Side-chain substitutions in a minibinder against a bacterial zinc-finger protein

The target is a bacterial transcription factor zinc-finger domain-containing protein, or possibly one domain of it, with the sequence: MAPQRYQCPVCGYPDLPEPPYTAESGASYDICPSCGFEFGYDDEARGVTFEEWRAKWVAGGMKWSSRGLSAPPGWDPAAQLRTLGVQ

The starting design is a 93-residue minibinder with the sequence: SKKIRLKRLIALREIKDLIHKKYKGNEKVMDAIKEHMQYVIIIQKSKYLSEESKEIIKNAINGIISIVKKAGPGSEEIQRLLKELIKLVDLSN

Predicted structure:
């Protein structure tokens, strides 16, 4: 059975276990394993936009950020990013 | 079980809220916690935790406890919840 998954608005990673933000609870404080963005911290506390973080992640070679989770087999960060429809 | 998994998720959410509230302006503490938290977040994704995964997660939780202790007084509730999360990890499966 496949639980519902959510897309990272920064890098397009498709398998976040909860929405990054909700009206009911605000920011999740989840950390995207692909790009490392912490929802509610990097934006709300540090003032980094999704676009700024994405640009830094792309410039750094789109590396898998998490040390606790391995990248999925065949992980293709450029293809993942294209699912957001941004450059 | 599903009941223990739900208790882990609830505890983790409360811990995250308290940490971000207390340490919002302290980037050194928050970045150090983030390094450990990326391991703890694994519990949100897993219905089953192997014994190896349990040890990795508990070590990360203990790392967070050490950080909040060193950051000064007033972290006792955060520490208590982190210790409770360790117990829930042990009970998993």
């Amino acid at each position: 059975m496949a639980p519902q998954r959510y897309q990272c608005p920064v890098c397009g990673y498709p398998d976040l276990p909860e929405p990054p933000y909700t009206a009911e609870s605000g920011a999740s404080y989840d950390i995207c394993p692909s790009c490392g963005f912490e929802f509610g911290y990097d934006d709300e506390a540090r003032g980094v936009t999704f676009e700024e973080w994405r640009a830094k992640w792309v410039a750094g070679g789109m590396k898998w950020s998490s040390r606790g989770l391995s990248a999925p087999p065949g992980w293709d960060p450029a293809a993942q990013l294209r699912t957001l429809g941004v450059q | 079980s599903k009941k223990i998994r739900l208790k882990r998720l609830i505890a983790l959410r409360e811990i995250k809220d308290l940490i971000h509230k207390k340490y919002k302006g302290n980037e050194k503490v928050m970045d150090a916690i983030k390094e450990h938290m990326q391991y703890v977040i694994i519990i949100q994704k897993s219905k089953y935790l192997s014994e190896e995964s349990k040890e990795i997660i508990k070590n990360a939780i203990n790392g967070i406890i050490s950080i909040v202790k060193k950051a000064g007084p007033g972290s006792e509730e955060i520490q208590r919840l982190l210790k409770e999360l360790i117990k829930l990890v042990d009970l998993s499966n």

The target's site comprises strand residues Tyr29, Asp30, Ile31 and Glu38, a helix bearing Tyr41, Asp42 and Arg46, and loops around Glu18 and Leu69. The binder meets it with its first and second helices. All structures and binding outcomes described here come from computation rather than experiment.

The first step puts proline in place of Glu27, in the binder's second helix, and appears inconsequential for predicted binding. Glutamate forms a salt bridge with target Arg46, whereas proline only grazes that residue and target Tyr41. Binder Arg13 also gains contact with target Ser28. The salt bridge seems dispensable, and the starting design remains the running best.

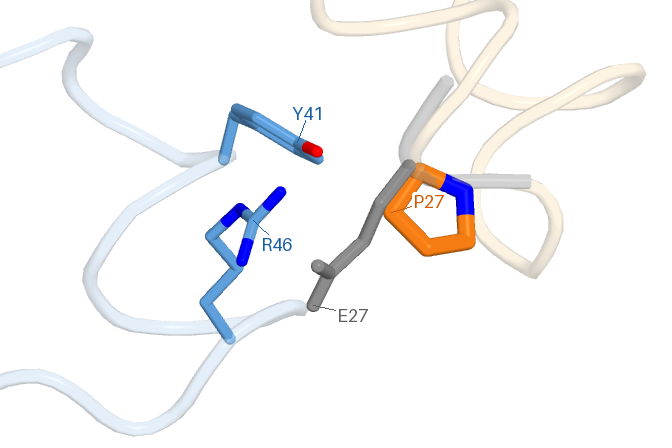
Proline (orange) in place of binder Glu27 (gray), with target Tyr41 and Arg46 in blue. In every panel, a dashed line is a polar contact in that particular model; only those that persist from model to model count as bonds in the text.

With glutamine in place of Ile41 in the binder's second helix, predicted binding is far stronger than for the running best. Isoleucine simply rests against target Ile31. Glutamine hydrogen-bonds to that residue's backbone and to target Asp30, and lies against target Leu69. Its amide probably satisfies polar groups along the strand that a hydrocarbon cannot. Although binder Glu35 loses its salt bridge to target Arg67, the substitution is carried forward.

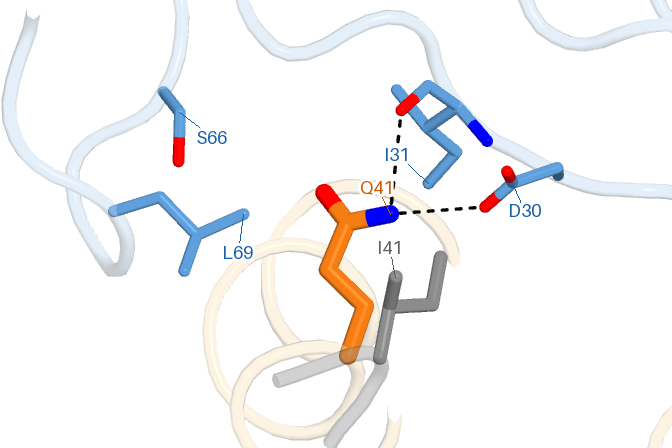
Glutamine in place of binder Ile41, with target Asp30, Ile31, Ser66 and Leu69.

Lysine in place of Leu91, in a binder loop, has a neutral computed effect. Neither side chain makes lasting contact with the target, and the return of the bridge between binder Glu35 and target Arg67 brings no evident benefit. Leucine stays.

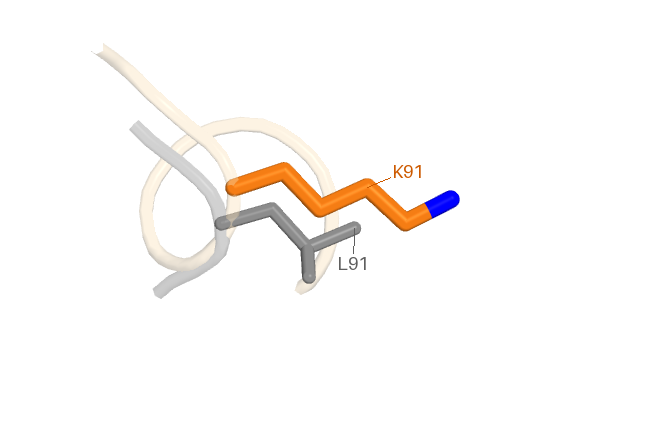
Lysine in place of binder Leu91, with no target residue near enough to draw.

In terms of predicted binding, arginine in place of Gln44 in the binder's second helix is a setback. Glutamine hydrogen-bonds to target Glu18, while arginine forms a salt bridge with it and presses against target Pro17. These seemingly attractive contacts do not explain the loss, and glutamine is retained.

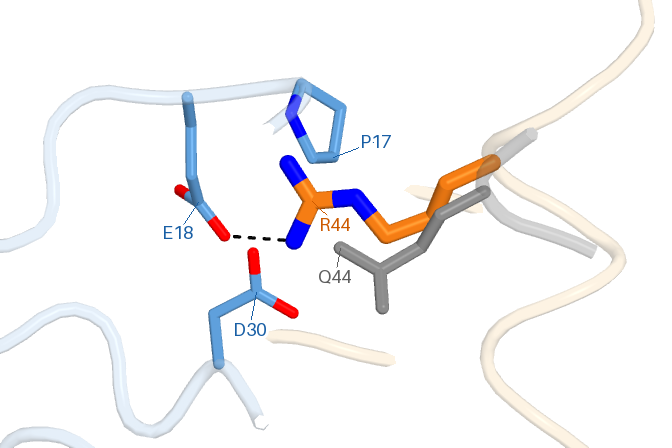
Arginine in place of binder Gln44, with target Pro17, Glu18 and Asp30.

Glycine in place of Asp31, also in the binder's second helix, appears to make little difference to modelled binding. The hydrogen bond to target Tyr41 disappears, as does the packing of binder Lys34 against target Glu38. Neighbours may compensate, since binder His20 now touches target Tyr41 and binder Glu27 pairs with target Arg46. The running best is unchanged.

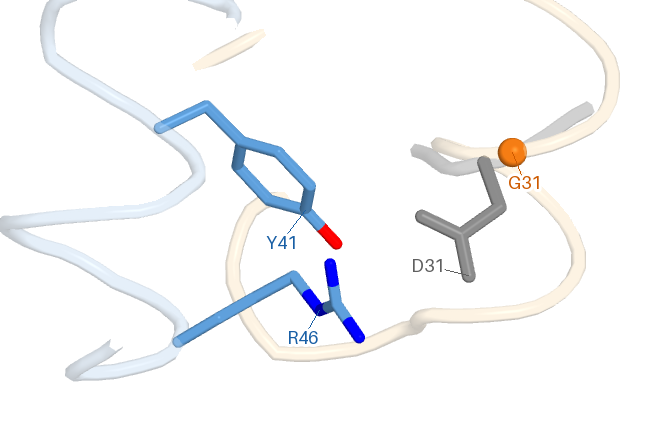
Glycine in place of binder Asp31, with target Tyr41 and Arg46.

With aspartate in place of binder Glu27 and methionine in place of binder Gln44, predicted binding is far weaker than for the running best. Aspartate turns simple contact with target Arg46 into a salt bridge and hydrogen-bonds to target Tyr41, but methionine gives up the bond to target Glu18 and finds no steady partner. Among other shifts, binder Gln41 loses its bond to target Asp30. The cost cannot be assigned to either substitution alone, and both are dropped.

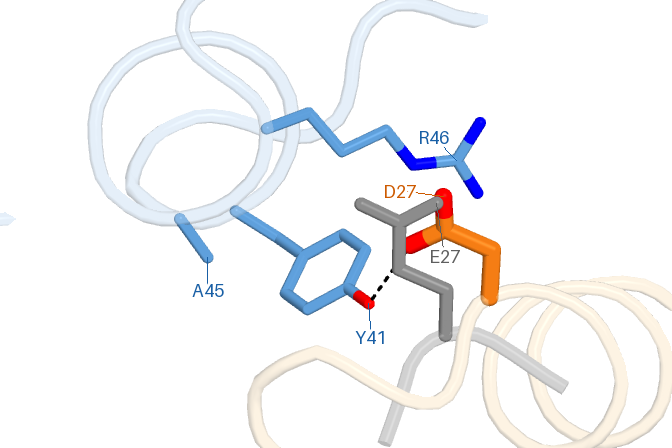
Aspartate in place of binder Glu27, with target Tyr41, Ala45 and Arg46.

The next step, tryptophan in place of binder Asp31, is neutral for computed binding and is not kept. The large ring forfeits the hydrogen bond to target Tyr41 without settling on the surface, and its neighbours adjust much as they do with glycine. Tolerance of both extremes of size suggests that this position contributes little.

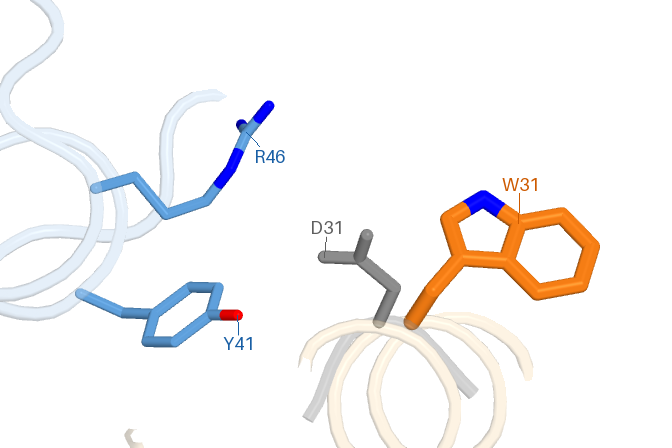
Tryptophan in place of binder Asp31, with target Tyr41 and Arg46.

For predicted binding, lysine in place of binder Gln41 is a large step backward. Lysine forms a salt bridge with target Asp30 and touches target Ile31 and Leu69, but lacks glutamine's hydrogen bond to the strand backbone. Isoleucine lacks it too, which suggests that this bond matters more than complementary charge. Glutamine stays.

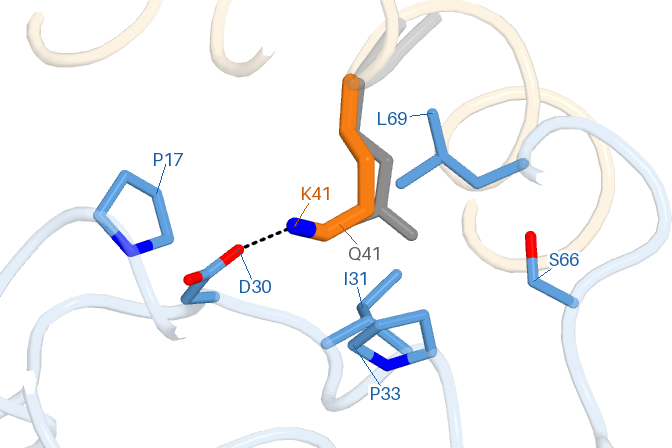
Lysine in place of binder Gln41, with target residues including Asp30, Ile31 and Leu69.

Histidine in place of Lys16, in the binder's first helix, appears highly detrimental to modelled binding and is discarded. Both side chains lie against target Tyr29, so the contacts leave the loss unexplained.

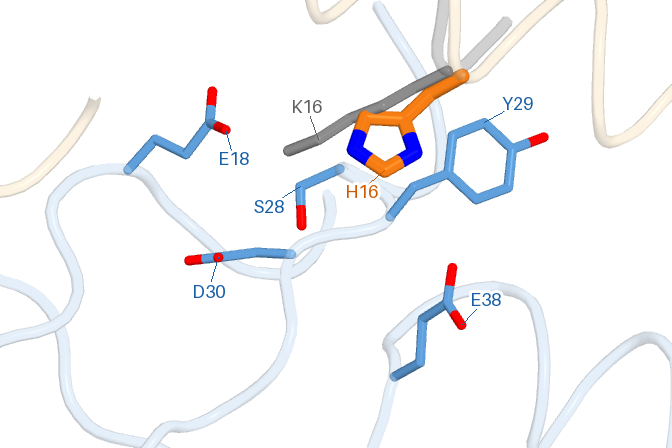
Histidine in place of binder Lys16, with target Glu18, Ser28, Tyr29, Asp30 and Glu38.

With phenylalanine in place of binder Glu27, binding is predicted to be stronger than for the running best. Glutamate here touches only target Arg46, whereas the ring spreads across Tyr41, Ala45 and Arg46 of the target helix. An aromatic ring, a methyl group and the aliphatic stem of arginine plausibly offer a patch that rewards nonpolar cover. This variant becomes the running best.

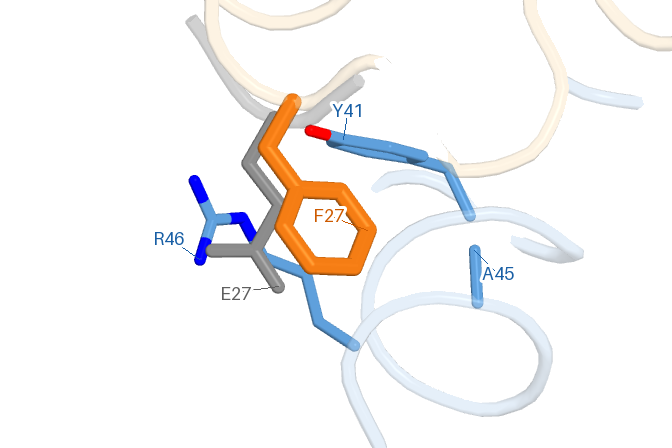
Phenylalanine in place of binder Glu27, with target Tyr41, Ala45 and Arg46.

Asparagine in place of both Lys16 and Lys45 of the binder has a neutral predicted effect. Asn16 preserves the contact with target Tyr29. In the second helix, Lys45 hydrogen-bonds to target Tyr13 and the backbone of target Asp15, but sits near the like charge of target Arg5; Asn45 instead rests on target Pro17 and Leu69. Relief of repulsion may offset the lost bonds, or the substitutions may offset each other. Neither is kept.

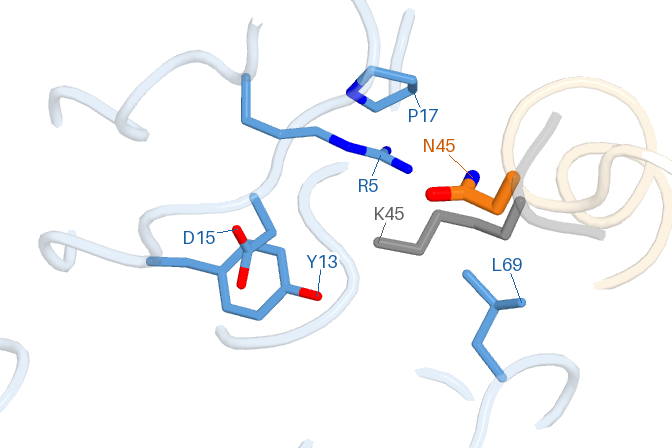
Asparagine in place of binder Lys45, with target Arg5, Tyr13, Asp15, Pro17 and Leu69.

In computed binding, threonine in place of Ile42 in the binder's second helix is neither a gain nor a loss. The smaller side chain still reaches target Gly68 but no longer Leu69, while binder Met37 gains contact with target Ile31. Binder Gln41 loses its bond to target Asp30, consistent with its backbone bond being the more important. Isoleucine remains.

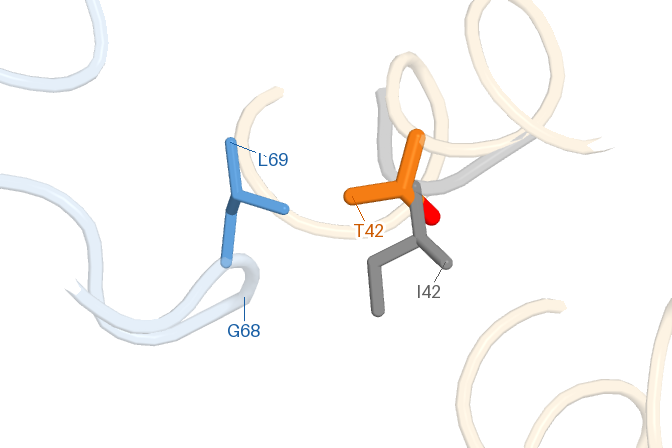
Threonine in place of binder Ile42, with target Gly68 and Leu69.

Phenylalanine in place of binder Gln41, together with arginine in place of binder Gln44, appears detrimental to predicted binding. The ring covers target Asp30 and Ile31 without glutamine's hydrogen bonds, and arginine replaces a hydrogen bond to target Glu18 with salt bridges to that residue and Asp30. Because arginine alone is already unfavorable, the ring's share is uncertain. Both glutamines stay.

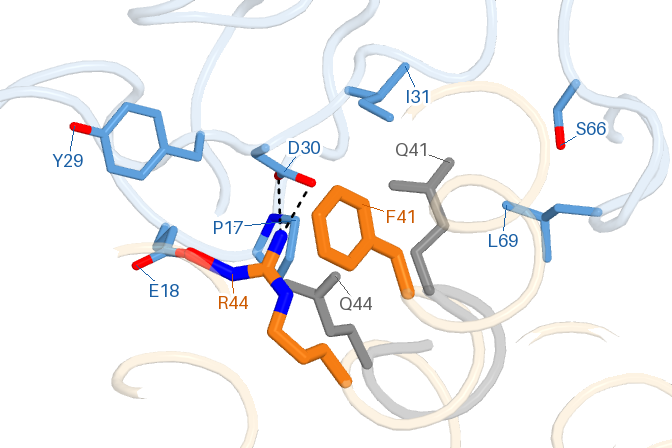
Phenylalanine and arginine in place of binder Gln41 and Gln44, with target residues including Glu18, Asp30 and Ile31.

With asparagine in place of Lys34 in the binder's second helix, modelled binding is far weaker than for the running best. Lysine runs along target Ile31 and Glu38, hydrogen-bonds to the backbone of target Gly36 and pairs with target Asp42. Asparagine still touches Ile31 and bonds to Glu38, but loses the other partners, and new polar contacts elsewhere do not make up the difference. Length and positive charge probably both matter, and lysine is retained.

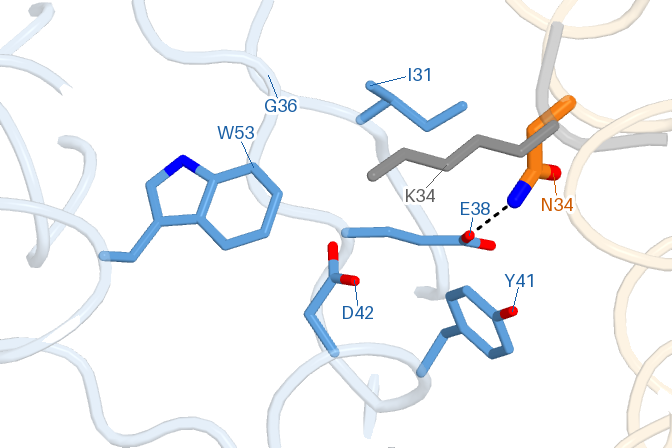
Asparagine in place of binder Lys34, with target residues including Ile31, Gly36, Glu38 and Asp42.

Tyrosine in place of binder Lys45, with asparagine in place of binder Ser53, has a favorable predicted effect. Tyrosine gives up lysine's bonds to target Tyr13 and Asp15 and removes the charge near target Arg5. Its ring settles among target Leu16, Pro17, Pro33 and Leu69, and it both touches and hydrogen-bonds to target Asp30. Position 53, in the binder's third helix, has no lasting target contact before or after, so tyrosine is the likelier cause, though it is not tested alone. Both are carried forward.

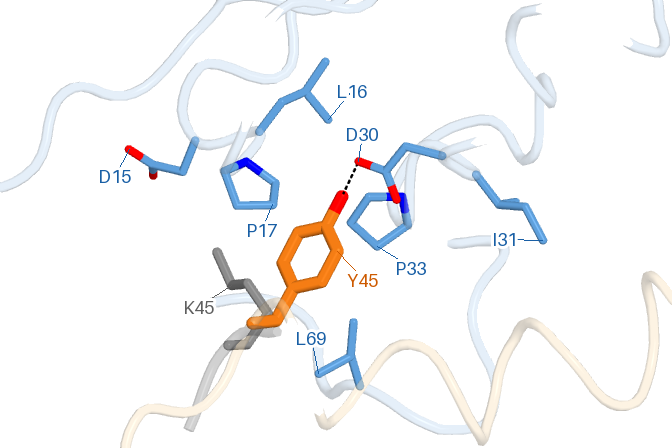
Tyrosine in place of binder Lys45, with target residues including Leu16, Pro17, Asp30, Pro33 and Leu69.

In terms of predicted binding, glutamate in place of Ser66 in the binder's third helix is level with the running best. Neither residue engages the target, and serine stays.

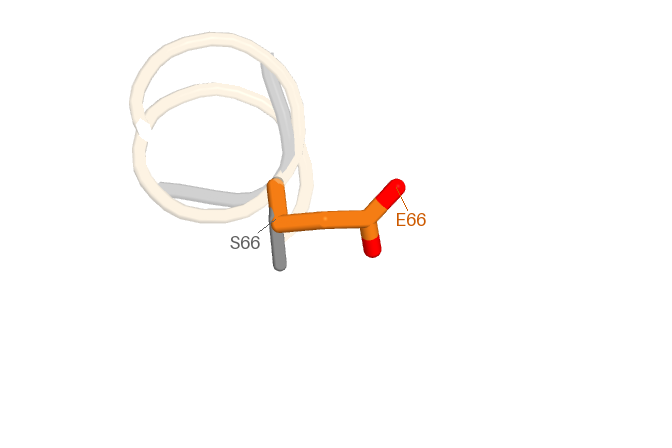
Glutamate in place of binder Ser66, with no target residue near enough to draw.

The best design overall carries Phe27, Gln41, Tyr45 and Asn53, and is predicted to bind far better than the start, with a confidently modelled interface. Its sequence is: SKKIRLKRLIALREIKDLIHKKYKGNFKVMDAIKEHMQYVQIIQYSKYLSEENKEIIKNAINGIISIVKKAGPGSEEIQRLLKELIKLVDLSN

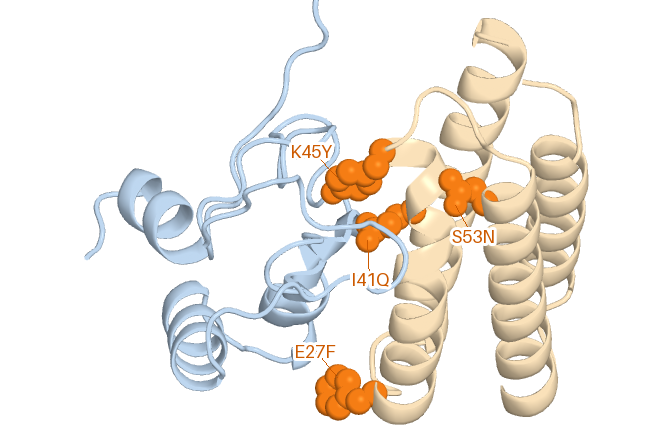
The final complex, with the target in pale blue, the binder in pale orange and the side chains that differ from the start as orange spheres.

The predictions favor a binder whose second helix meets the target's strands with well-placed polar groups and flanks them with aromatic rings. At the centre, they favor glutamine at binder position 41, bonding to the backbone of target Ile31, and lysine at 34, reaching target Gly36 and Asp42. On the flanks, they favor phenylalanine at 27 against the target helix, glutamine at 44 beside target Glu18, and probably tyrosine at 45 among the target's prolines and leucines. In the first helix, lysine at 16 suits target Tyr29, and asparagine may be tolerated. Binder positions 31, 42, 66 and 91 are indifferent to the substitutions tried. The predictions argue against histidine at 16, asparagine at 34, isoleucine or lysine at 41, arginine at 44, and aspartate at 27 combined with methionine at 44. Although the site is rich in acidic residues, trading a hydrogen-bonded glutamine for a salt bridge weakens predicted binding wherever it is tried.